Engineer: This site asks a binder to cover small hydrophobic side chains on a helical surface while accommodating the polar and charged groups around them. The target is a methyl-accepting transducer domain-containing protein from Synergistales.

Target sequence: MYTSQQEQSRDVFDPPGALDASGERTLQVRQAASSVGTALTSVLSRIGDFRTFTRSVGAIASKTQALAINAAIEAAKAGEAGRGFSVIAREINDLSTRSKEASREIAATIEEVEERLKTIQDDQQKARDHLFALLAGEGVRRQAPPSEETGGPS

Our starting minibinder, the first reference: MNPKLRVIERFQEAVRRIEEAPEGPREGAEAFLRAARRFLEEARSWSPRERAVVARHLRDQARVLRPRLGEDLEELLRELR

Analyst: Its first and third helices face the target. All structures and outcomes here are computed predictions, not measurements.

Engineer: In the first round, how does the binder mutation H57V affect the favourability of binding?

Analyst: It is predicted to be essentially unaffected. In helix 3, histidine lies against target Q65 and I69, while valine reaches only I69. We keep histidine.

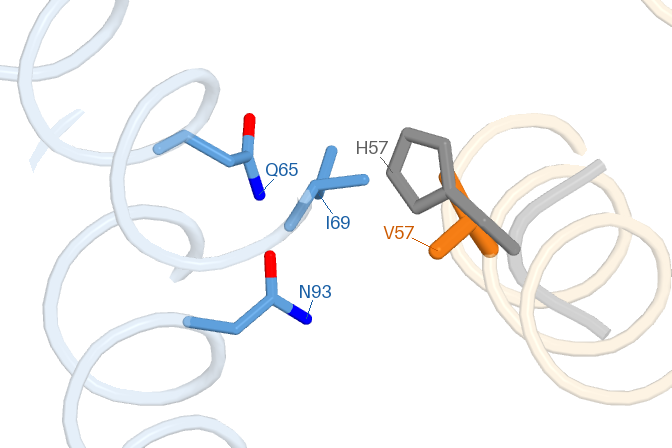
H57V near target Q65, I69 and N93, with the old side chain gray, the new one orange and target residues blue. Each close-up shows one of several predicted models, with close polar atoms joined by dashes; some don't hold up in repeat predictions, and the text doesn't count them.

Engineer: Which way does I8L move binding?

Analyst: Downward, in the prediction. Isoleucine in helix 1 nestles among target A66, I69, N70 and I73. Leucine keeps only I69 and N70, and binder W46 loses target I73. Branching apparently matters even at equal size, so I8 stays.

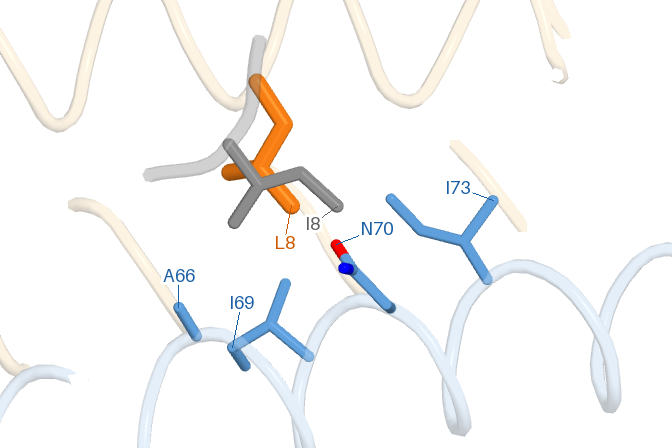
I8L with target A66, I69, N70 and I73.

Engineer: Are V7A, E19L and R56W together a gain or a loss?

Analyst: A predicted gain, and our new reference. Tryptophan replaces a positive charge near target R90 with a ring lying against I69, R90 and N93, plausibly relieving repulsion. L19 gives up salt bridges to target K100 and R104, and position 7 makes no steady contact either way. No single mutation can take the credit.

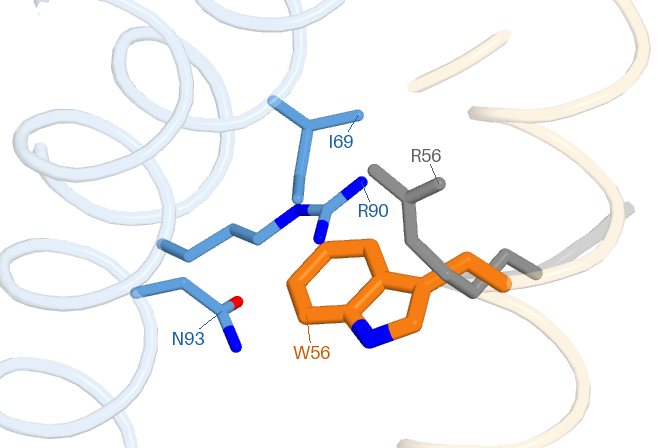
R56W with target I69, R90 and N93.

Engineer: How does N2L change engagement?

Analyst: Modelled engagement is about the same. This loop asparagine hydrogen-bonds to target N70, which leucine only grazes, so the bond seems dispensable. N2 remains.

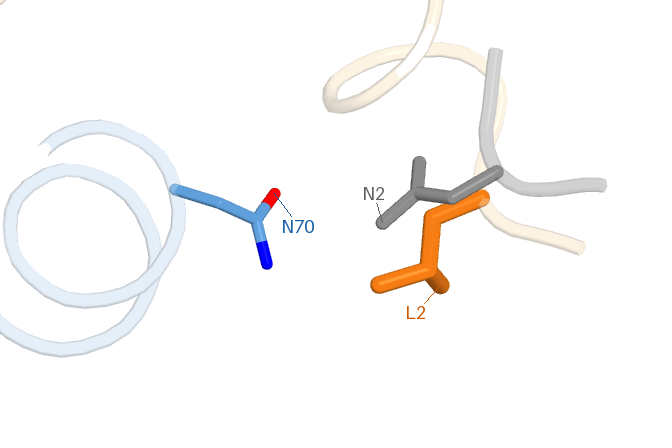
N2L beside target N70.

Engineer: Does H57F tighten or loosen the grip?

Analyst: It is predicted to tighten it. Histidine in the current reference rests only on target I69, whereas phenylalanine spans Q65 too. Binder Q12 also trades its hydrogen bond to the target's A66 backbone for bonds to S62 and Q65. Since valine brought no gain, a broad nonpolar ring probably matters. F57 joins the reference.

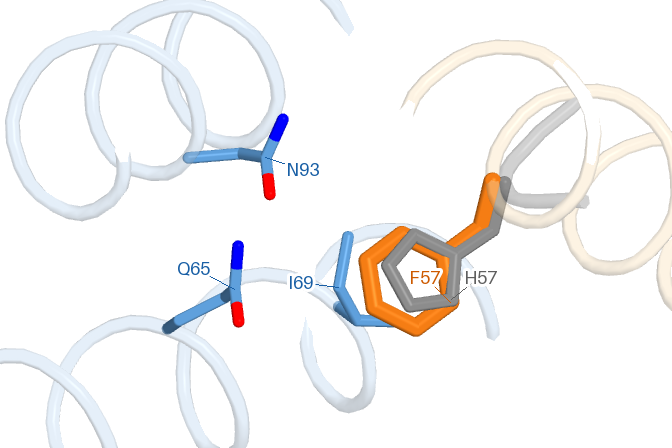
H57F with target Q65, I69 and N93.

Engineer: Does D60N make binding more or less favourable?

Analyst: Neither, by the prediction. Both side chains in helix 3 hydrogen-bond to target N93, suggesting the charge is optional. We keep D60.

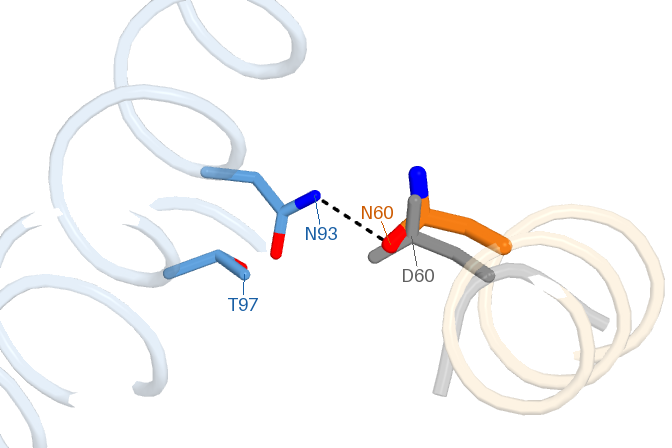
D60N with target N93 and T97.

Engineer: In which direction do L5F, I8V and Q12N take binding?

Analyst: Predicted binding deteriorates, so we discard them. In helix 1, F5 leaves target A66 and L67 for E74, keeping N70. V8 loses target N70 and I73, and the shorter N12 bonds to S62 but no longer Q65. Any of these could contribute.

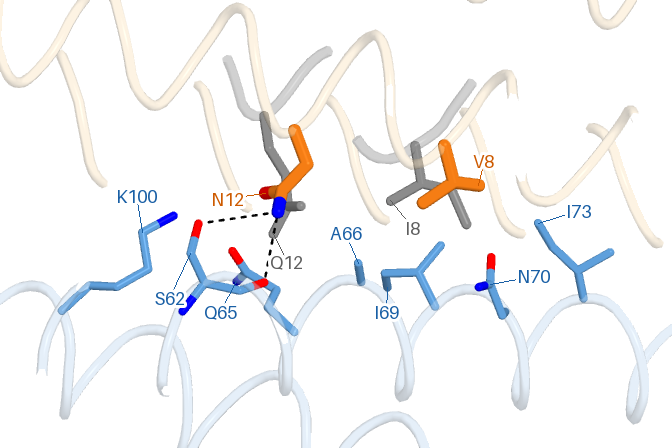
Q12N and I8V with target S62, Q65, A66, I69, N70, I73 and K100.

Engineer: Is W56Q a gain or a loss?

Analyst: A computed loss. Tryptophan covers target R90 and N93, glutamine only R90. Binder D60 also swaps its bond to N93 for a salt bridge with R90. Merely avoiding positive charge seems insufficient, and the ring's surface probably helps. W56 stays.

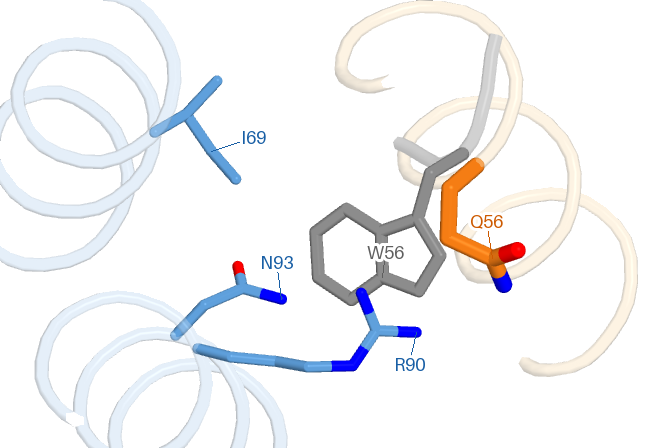
W56Q with target I69, R90 and N93.

Engineer: What do L19E, R49N and E50M do to engagement?

Analyst: They leave predicted engagement roughly unchanged. E19 regains a salt bridge to target R104, and N49 still meets A76. M50 keeps target I73 and K77 while removing a negative charge near E74. These positions may be tolerant, or the effects may cancel. The reference stands.

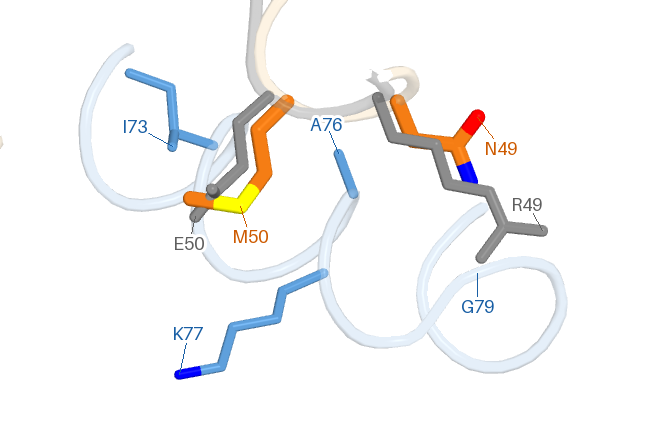
E50M and R49N with target I73, A76, K77 and G79.

Engineer: Do Q12E, F57L and V64R tighten or loosen the grip?

Analyst: They loosen it greatly in the prediction, and are dropped. No reliable binding arrangement emerges, so the new contacts are unknown. Glutamate cannot donate hydrogen bonds as Q12 does, leucine lacks the F57 ring, and arginine adds bulk and charge where V64 meets target T97. These are only possible causes.

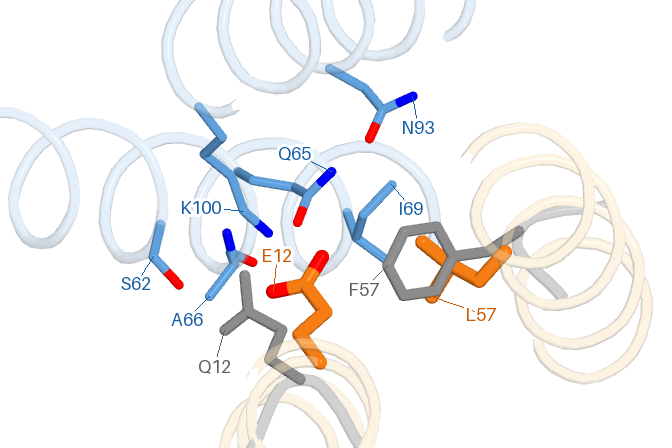
Q12E and F57L laid onto the reference pose, with target S62, Q65, A66, I69, N93 and K100.

Engineer: How does the favourability of binding respond to R49Y, F57N and V64L?

Analyst: Its predicted value falls steeply. Y49 and L64 retain their neighbours, target A76 and T97. N57 loses target Q65, and binder Q12 loses its hydrogen bonds. That suggests F57 supports Q12, though this round cannot isolate it. We keep none.

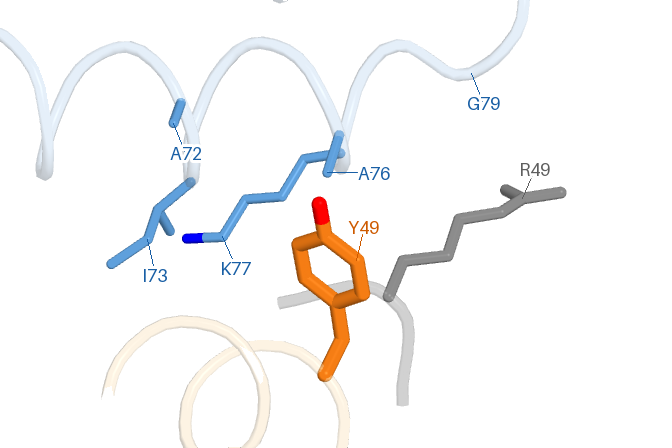
R49Y with target A72, I73, A76, K77 and G79.

Engineer: Which way does binding go with L5T, I8V and E50M?

Analyst: Sharply downward, as modelled. T5 loses target A66 and L67, V8 loses I73, and M50 adds A76. E50M also appeared in a neutral combination, so I suspect the smaller helix 1 side chains leave the hydrophobic patch underfilled. The reference holds.

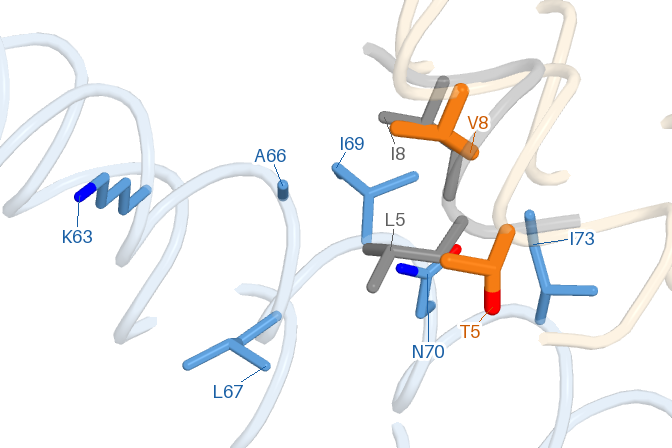
I8V and L5T with target K63, A66, L67, I69, N70 and I73.

Engineer: Is E9I a gain or a loss?

Analyst: A predicted wash. Glutamate in helix 1 forms a salt bridge with target K63, while isoleucine just brushes A66. Water may compete for that bridge, limiting its worth. E9 stays.

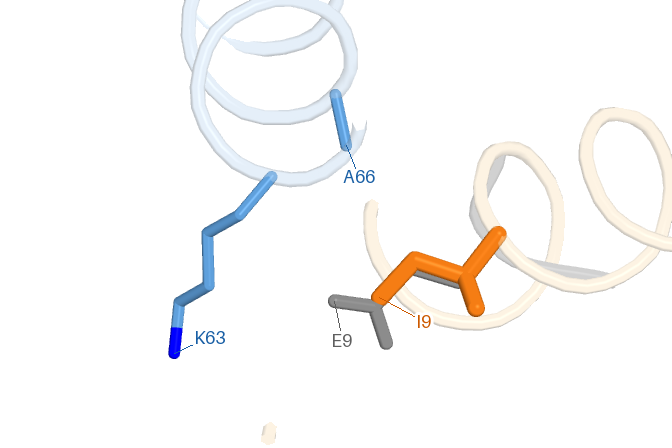
E9I with target K63 and A66.

Engineer: How does Q61D change engagement?

Analyst: Predicted engagement weakens drastically, with no dependable placement on the target. Q61 hardly touches target Q65 and T97, so contacts don't explain this. Aspartate might destabilise helix 3 or bury a charge. We retain Q61.

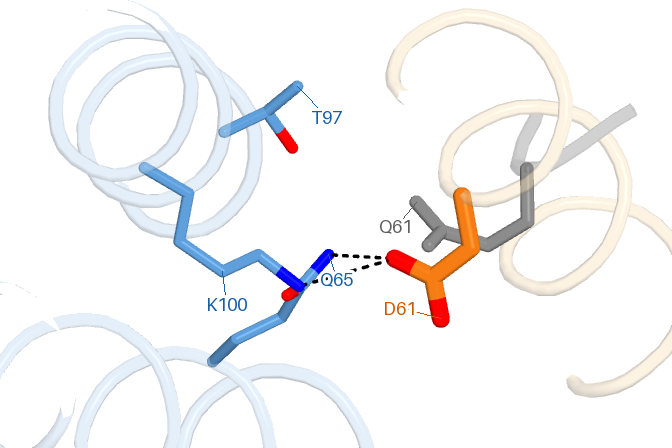
Q61D with target Q65, T97 and K100.

Engineer: Does V54W tighten or loosen the grip?

Analyst: The modelled grip is far looser, and the binder's position becomes uncertain. Valine only skims target I73, so lost contact is an unlikely cause. Tryptophan may crowd the interface or the binder's own core. V54 stays.

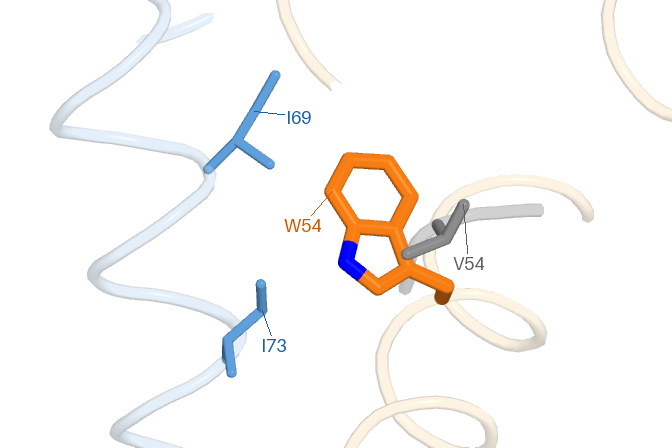
V54W with target I69 and I73.

Engineer: How does L5I affect the favourability of binding?

Analyst: Little change is predicted. Isoleucine keeps target N70 but loses A66 and L67. F5 and T5 lost those too, so that loss alone probably doesn't explain their rounds. We keep L5.

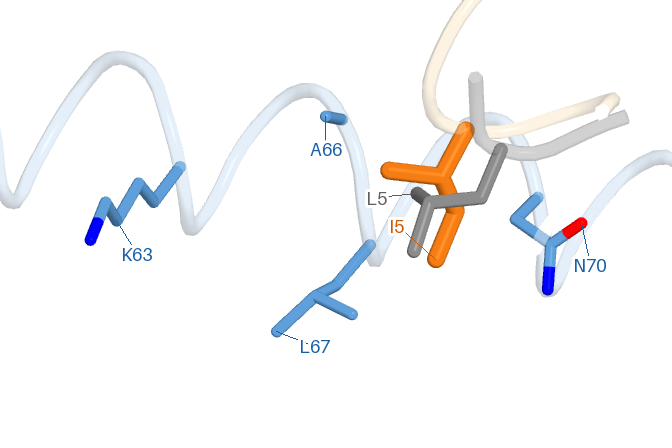
L5I with target K63, A66, L67 and N70.

Engineer: In which direction do K4G, Q12A and E50D move binding?

Analyst: Far downward in the prediction, without a trustworthy pose. Alanine cannot make Q12's side-chain bonds to target S62 and Q65. Glycine removes a positive charge near target K77 but may loosen helix 1, and aspartate shortens the side chain resting on I73 and K77. The blame cannot be divided, and all are dropped.

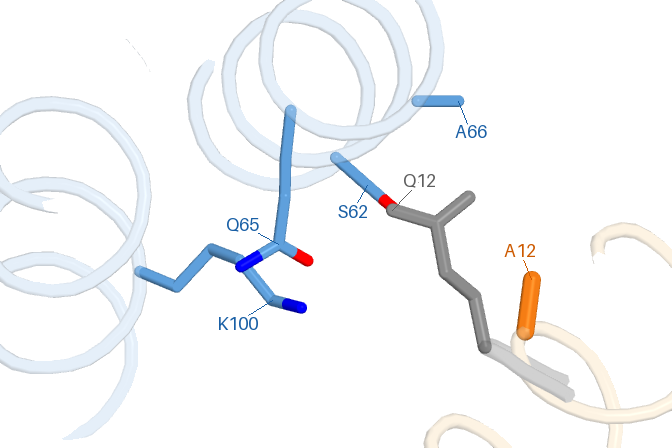
Q12A laid onto the reference pose, with target S62, Q65, A66 and K100.

Engineer: Which design is best overall?

Analyst: The one carrying V7A, E19L, R56W and H57F. It is predicted to bind far better than the start, with a confidently modelled interface.

Final sequence: MNPKLRAIERFQEAVRRILEAPEGPREGAEAFLRAARRFLEEARSWSPRERAVVAWFLRDQARVLRPRLGEDLEELLRELR

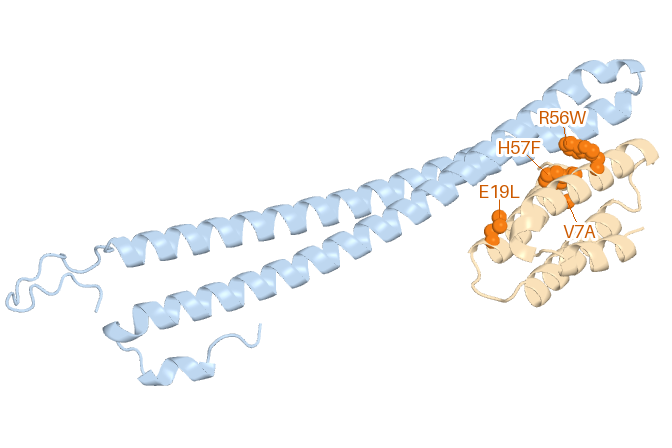
The final complex, with the target pale blue, the binder pale orange and side chains that differ from the start as orange spheres.

Engineer: What does this target want from a binder?

Analyst: The predictions favor close nonpolar packing over target A66, I69 and I73, with isoleucine at binder position 8, supported by leucine or isoleucine at 5 and by W46 and V53. They favor aromatic rings at 56, against target R90 and N93, and at 57, against Q65 and I69. Glutamine at 12 appears to suit target S62 and Q65, although it was only replaced in combinations.

Binder positions 2, 9 and 60 tolerate the changes tried, and the salt bridges at 9 and 19 look optional. The predictions argue against leucine at 8, giving up either ring, tryptophan at 54 and aspartate at 61, even though those last two positions scarcely touch the target.